Scientist: The target is a phosphopantetheine-binding protein from Pinirhizobacter: MNSKIELSPAEDAALATVVSLLSDLTADYDISIPHDPYVELQGSLGLDSIDVTQLSSDLQSHYGPTVNLAEYCSRLDLDAIYHLSLGDIARYVTSVHSPGAS

The starting design is a minibinder of 91 residues: SNELREKLRAIVVEAFAEVLEFAKRQAERKASPEARREEIKAILPSGPLVAAERVLRWLKETGQPLNIELIKEIIDEAAEEAEKRVEKLIN

This is the structural model for those sequences.
Amino acid sequence: MNSKIELSPAEDAALATVVSLLSDLTADYDISIPHDPYVELQGSLGLDSIDVTQLSSDLQSHYGPTVNLAEYCSRLDLDAIYHLSLGDIARYVTSVHSPGAS
Amino acid sequence: SNELREKLRAIVVEAFAEVLEFAKRQAERKASPEARREEIKAILPSGPLVAAERVLRWLKETGQPLNIELIKEIIDEAAEEAEKRVEKLIN
């Protein structure tokens, strides 16, 4: 649980993509995915690890092979995985996808 | 204890089996062998994620203490076995 999340414009754009993909995969759950970097996948939205696995697959399809959320999560402490927020994901994606301008 | 270790191992093994099944289903939707291999390799890191979630749930439900080193040992062992199975599937 992060005490403060400040996103750059690039990270905010990545958050929008995360929200869009997550909304698609949860369409049958009748829930709304907010554009809110503090929202946690498991802690706030109640998503299980299979849902997160699907999100990881969708992110890689969108961004290419350098983005692998599941691999990123495999390096985290158990506690950090439970508290993983949409903002954390957006920052991760931005950090590995755009080392250059594009 | 042996009994706790065996129970945790069973949970972890089942979690990796479920992730591998998921990976196989997703890969079947890809048009080329290369895309199928990439899909399976991309999903496999979810094994530790799913396993950890289930172990934590079980420990909480049964009041067992959190033993991070034991959990990591068991998950790492299962991940190594899963990698071997995946290499056989994609090669």

Where do they meet?

Colleague: On a mostly helical face of the target, chiefly through the binder's second helix. That helix covers the target's polar S49 and T53, hydrophobic V52, A70, L78 and I81, and loop residue N68. Structures and outcomes here are all computed, with no experiment behind them.

Scientist: Binder P45, in helix 2, rests against target A70 and E71. Does P45E hurt or help binding?

Colleague: It is predicted to hurt, so the starting design remains the current lead. The variant has no reliable placement on the target. Putting a negative charge beside target E71 may be the problem.

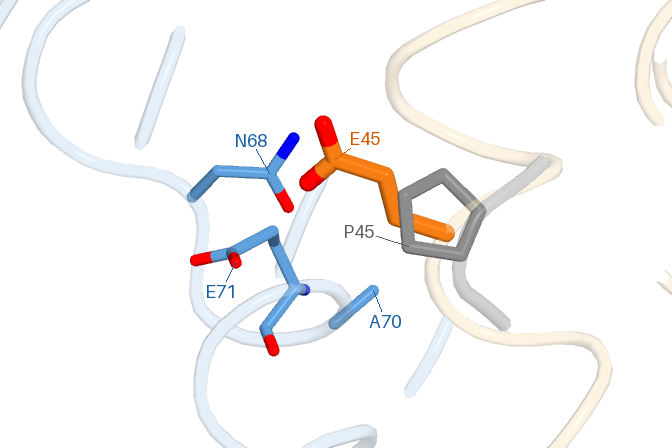
P45E laid onto the earlier pose, with the old side chain gray, the new one orange, and target N68, A70 and E71 blue. Each close-up shows one of several predicted models, with close polar atoms joined by dashes; only those that persist from model to model count as bonds in the text.

Scientist: Binder E18, in helix 1, just grazes target I50. Would E18D disrupt binding?

Colleague: No, predicted binding looks undisturbed, and the lead keeps E18. The variant's pose is uncertain, but such a marginal contact probably leaves little to lose.

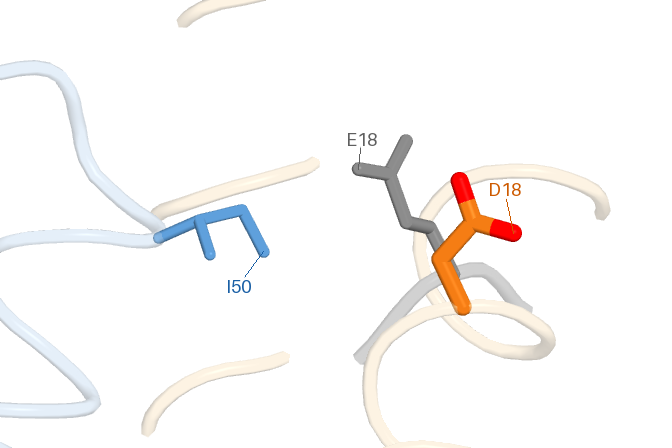
E18D beside target I50.

Scientist: Binder S46, in helix 2, sits against target T53 and hydrogen-bonds to it. If the lead acquires S46L, which way does binding move?

Colleague: Downward, by prediction, so serine stays. No dependable pose emerges. Leucine's side chain cannot make that hydrogen bond, and it may be too bulky for the space.

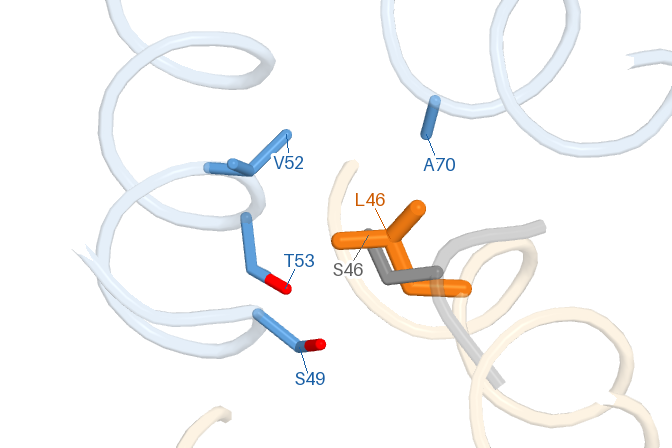
S46L with target S49, V52, T53 and A70.

Scientist: Binder L56, further along helix 2, touches target L78. Does L56M help or hurt?

Colleague: It helps predicted binding and joins the lead. M56 touches the same L78, so the contacts don't explain the gain. A flexible methionine might simply settle there more easily.

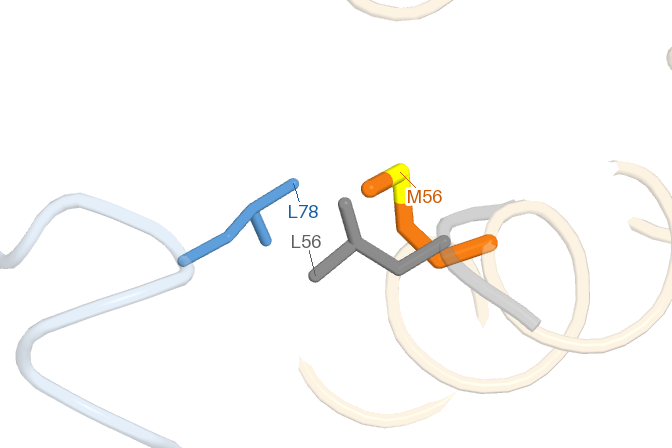
L56M beside target L78.

Scientist: Back to binder S46 and its hydrogen bond with target T53. Would the polar replacement S46N disrupt binding?

Colleague: Yes, modelled binding weakens, and the mutation is dropped. The binder finds no convincing position. Since both leucine and asparagine do worse, serine's small size may matter as well as its polarity.

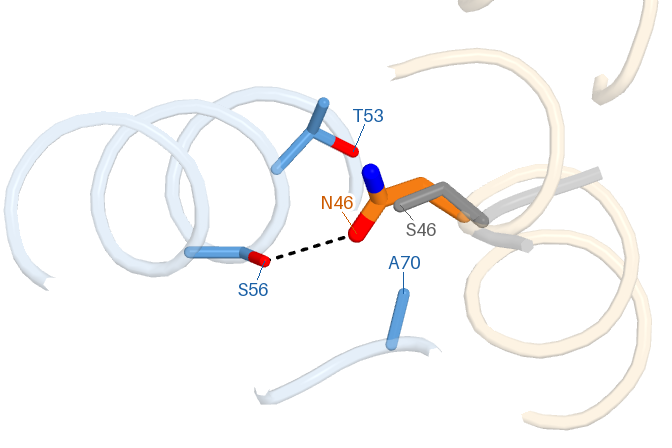
S46N with target T53, S56 and A70.

Scientist: In helix 2, binder I43 brushes target T53 and S57, while binder L49 lies against target S49, V52, C73 and I81. Where would I43L+L49M take binding?

Colleague: Sharply upward in the prediction, and both enter the lead. L43 now packs against target S57, and M49 against target S49, V52 and I81. Elsewhere, binder M56 loses target L78, and binder E53 sits near the like-charged target D48. Both replacements stay hydrophobic while changing shape, which suggests a better fit, but this round cannot divide the credit.

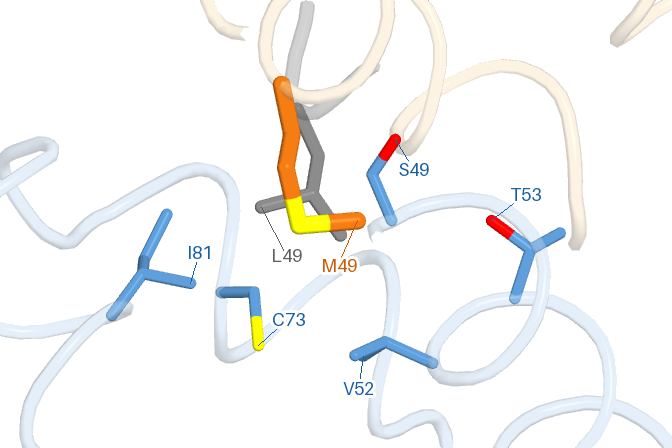
L49M with target S49, V52, T53, C73 and I81.

Scientist: That E53, in helix 2, touches target D48 and S49 and hydrogen-bonds to target Q42 and to both the side chain and backbone of S49. Does E53M hurt or help?

Colleague: It hurts computed binding, so glutamate stays. M53 touches target Q42, S49 and V52 and makes a backbone hydrogen bond with Q42, but the glutamate's bonds to S49 are gone. Binder P48, A52 and R54 gain contacts, while binder L43 loses target S57, M49 loses target S49, and S46 loses its bond to target T53. The polar network seems worth more than relief from charge repulsion.

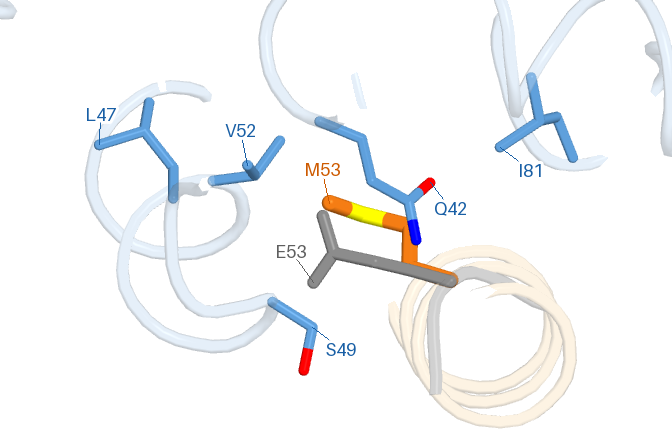
E53M, with the old binder laid onto the new pose, among target Q42, L47, S49, V52 and I81.

Scientist: Binder S46 still bonds to target T53 in the current lead. Would S46N disrupt binding with L43 and M49 present?

Colleague: Yes, severely, according to the prediction, and it is left out. Again there is no trustworthy pose, so the neighboring changes apparently do nothing to accommodate asparagine.

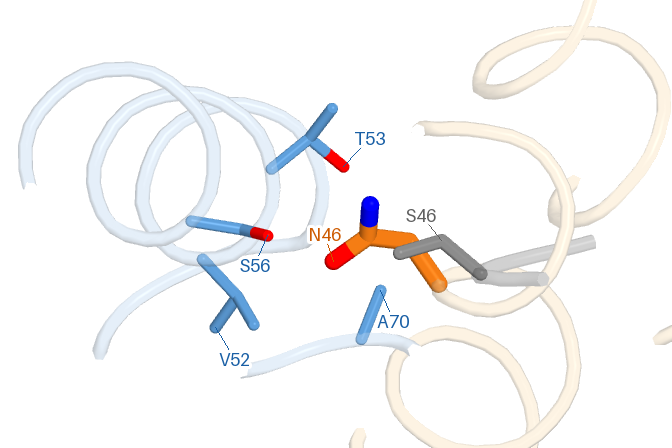
S46N with target V52, T53, S56 and A70.

Scientist: Binder Q26, in helix 1, touches and hydrogen-bonds to target S57. Binder I68, in helix 3, has no lasting target contact. Which way would Q26E+I68E move binding?

Colleague: Far downward, as modelled, and neither is kept. The pose shifts, and E26 loses hold of the target. E68 reaches target L78 and bonds to its backbone, but lies near the acidic target D77. Among other rearrangements, binder M49 trades target S49 and I81 for A70, and binder V50 leaves target I50. Either new charge could be responsible.

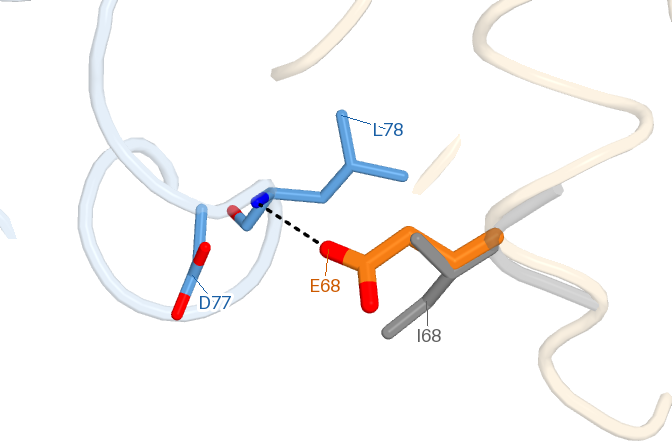
I68E, with the old binder laid onto the new pose, beside target D77 and L78.

Scientist: Binder M49 covers target S49, V52 and I81, and binder E53 bonds to target Q42 and S49. Does M49S+E53D help or hurt?

Colleague: It is predicted to hurt badly, leaving the lead unchanged. No clear binding pose remains. Serine offers little hydrophobic surface, and aspartate may be too short to reach the glutamate's partners, though the effects can't be separated.

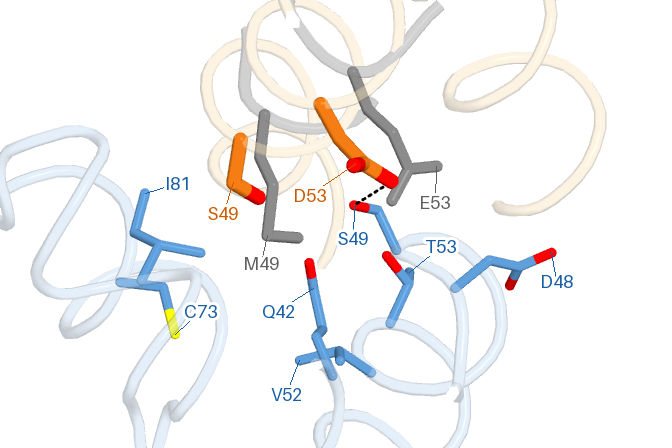
M49S+E53D with target Q42, D48, S49, V52, T53, C73 and I81.

Scientist: Take binder Q26 alone, with its hydrogen bond to target S57. Would Q26E disrupt binding?

Colleague: Yes, expected binding falls, so glutamine stays. E26 only skims target Q54 and S57. Glutamine can donate a hydrogen bond where glutamate cannot, which may be why the amide suits this spot. The loss is smaller than with Q26E+I68E, suggesting that I68E adds harm in that pair.

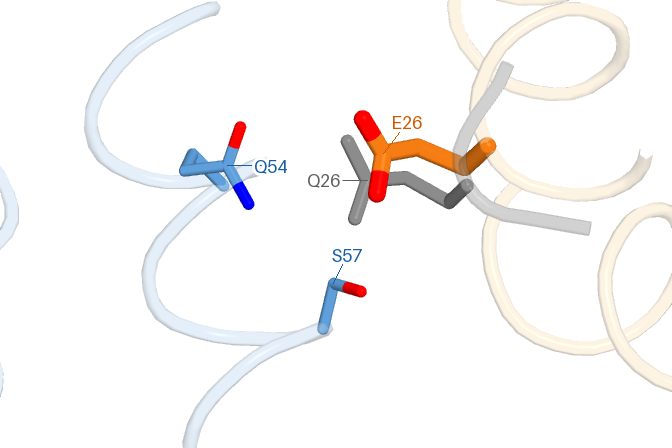
Q26E beside target Q54 and S57.

Scientist: Binder K30, in a loop, lightly touches target S61, and binder A42, in helix 2, hydrogen-bonds through its backbone to target N68. Suppose the lead acquires K30F+A42F. Where does binding go?

Colleague: Steeply down in the prediction, and both are discarded. F30 makes no stable contact. F42 keeps the backbone bond and lies against target Q60, P65, V67 and N68, while binder R29 and E39 gain bonds to Q60. Those added contacts don't explain the drop, and neither mutation can be singled out.

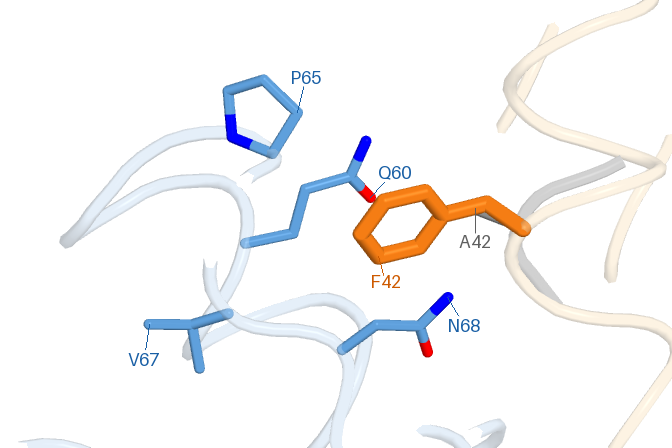
A42F with target Q60, P65, V67 and N68.

Scientist: Binder E53 bonds to target Q42 and S49, next to the acidic D48. Does E53H hurt or help?

Colleague: It greatly hurts modelled binding, so E53 remains. The variant can't be placed with confidence. Histidine can form hydrogen bonds, but its ring probably cannot reproduce the carboxylate's geometry at target S49.

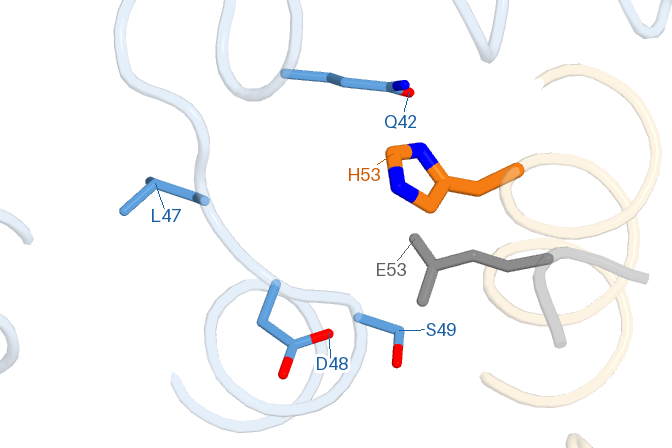
E53H with target Q42, L47, D48 and S49.

Scientist: Would M49N+E53T disrupt binding? It changes the binder's methionine on target S49, V52 and I81, and its glutamate bonded to target Q42 and S49.

Colleague: Yes, the predicted loss is large, and the lead keeps both residues. There is no settled pose. Plausibly asparagine is too polar for the hydrophobic patch and threonine too short for the bonds, but their shares are unknown.

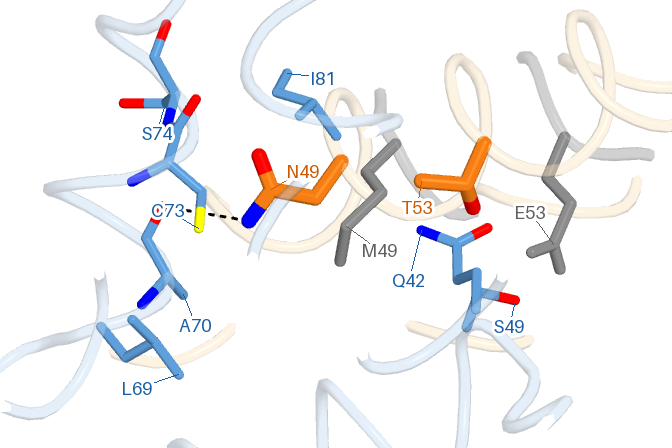
M49N+E53T with target Q42, S49, L69, A70, C73, S74 and I81.

Scientist: In helix 2, binder E39 hydrogen-bonds to target S57, and binder A42 has its backbone bond to target N68. Which direction would binding take with E39R+A42G?

Colleague: A long way down, by computation, so neither carries forward. Yet R39 bonds to target S57 and Q60, G42 keeps the N68 bond, and binder E53 no longer has its charge close to target D48. The contacts offer no explanation. Glycine may destabilize the helix, though arginine could also be at fault.

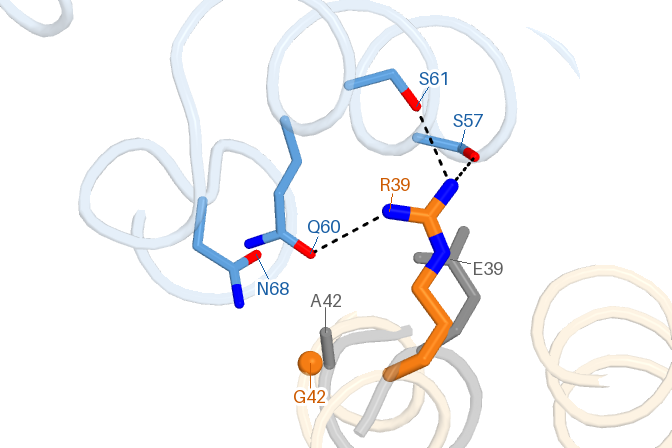
E39R+A42G with target S57, Q60, S61 and N68.

Scientist: Binder L43 leans on target S57. Would L43V disrupt binding?

Colleague: No, computed binding is about level, and the lead retains leucine. V43 makes only glancing contact with target T53. The leucine's contact with S57 therefore seems dispensable in this design.

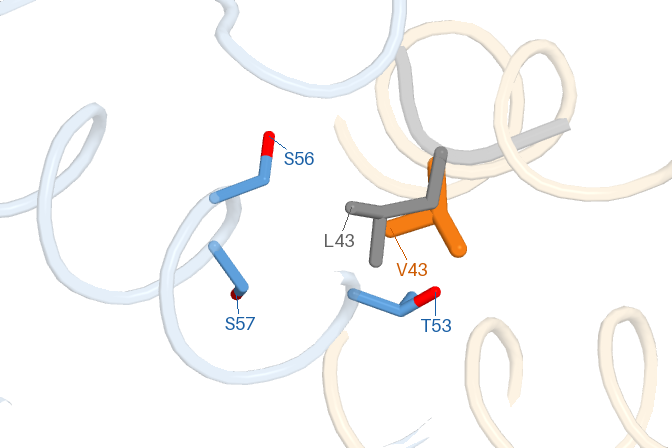
L43V with target T53, S56 and S57.

Scientist: Binder E39 has that hydrogen bond to target S57. If the lead takes on E39M, which way does binding move?

Colleague: Upward, the prediction says, and M39 joins the lead. It packs against S57 in place of the bond. Binder E38 now touches target P65, and binder L43 adds target T53 and S56, although binder E53 loses its bond to target Q42. An uncharged side chain may let this stretch of helix sit more snugly.

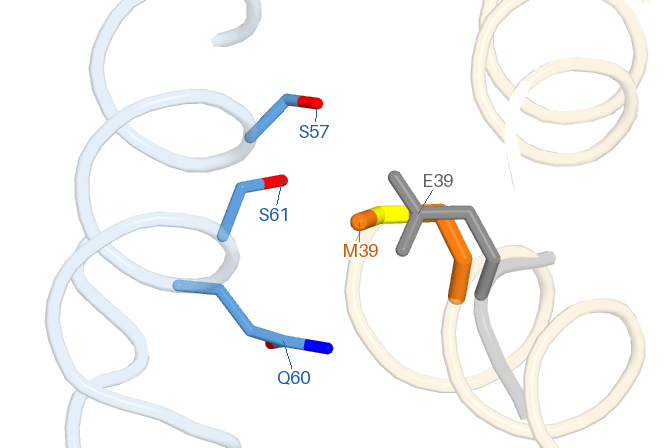
E39M with target S57, Q60 and S61.

Scientist: Binder E18 now rests on target I50, and binder S46 still bonds to target T53. Does E18H+S46N help or hurt?

Colleague: It hurts predicted binding heavily, and the lead stands. H18 still touches I50. N46 contacts target T53 and A70, but bonds to target S56 instead of T53. Binder A42 loses its bond to target N68, F22 loses target I50, and L43 loses target T53. S46N is the likelier cause, given its effect alone, though E18H may contribute.

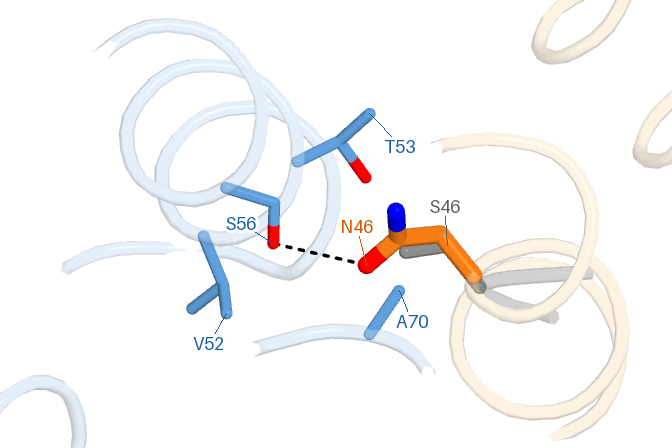
S46N with target V52, T53, S56 and A70.

Scientist: Which design comes out best overall?

Colleague: The one carrying E39M+I43L+L49M+L56M. It is predicted to bind far better than the start, with a confidently modelled interface. Its sequence is: SNELREKLRAIVVEAFAEVLEFAKRQAERKASPEARREMIKALLPSGPMVAAERVMRWLKETGQPLNIELIKEIIDEAAEEAEKRVEKLIN

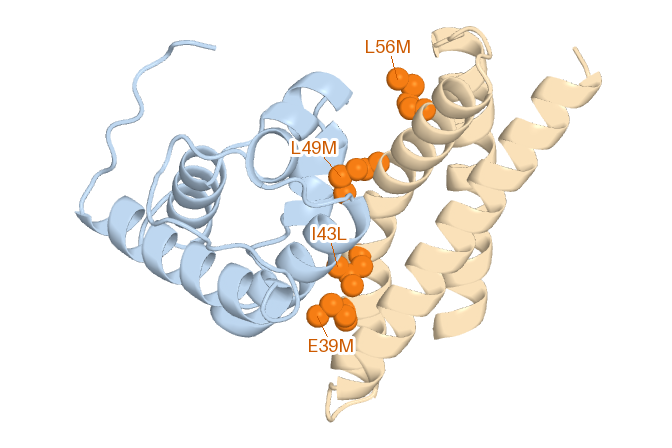
The whole final complex, with the target pale blue, the binder pale orange, and side chains that differ from the start as orange spheres.

Scientist: So what does this target want from a binder?

Colleague: The predictions favor a helix with precise polar anchors amid hydrophobic packing. The binder's anchors are a small serine at 46, bonded to target T53, and a glutamate at 53, bonded to the side chain and backbone of target S49 despite nearby D48. A neutral glutamine at binder 26 bonds to target Q54 and S57, and the backbone of binder A42 holds target N68.

Around these, they favor methionine at binder 39 against target S57, and methionine at 49 over target V52 and I81, though the latter's gain is seen only together with I43L. Leucine and valine do about equally well at binder 43. Methionine at 56 helps when introduced, but its contact with target L78 does not last. Binder F22 and V50 cover target I50, and binder A52 meets L78, with no alternatives tried.

The predictions argue against leucine or asparagine at binder 46, methionine or histidine at 53, and an acid at 26. From paired mutations only, they also caution against small polar residues at 49 with shorter ones at 53, an acid at 68 near target D77, and the combinations K30F+A42F and E39R+A42G, even though those two add contacts.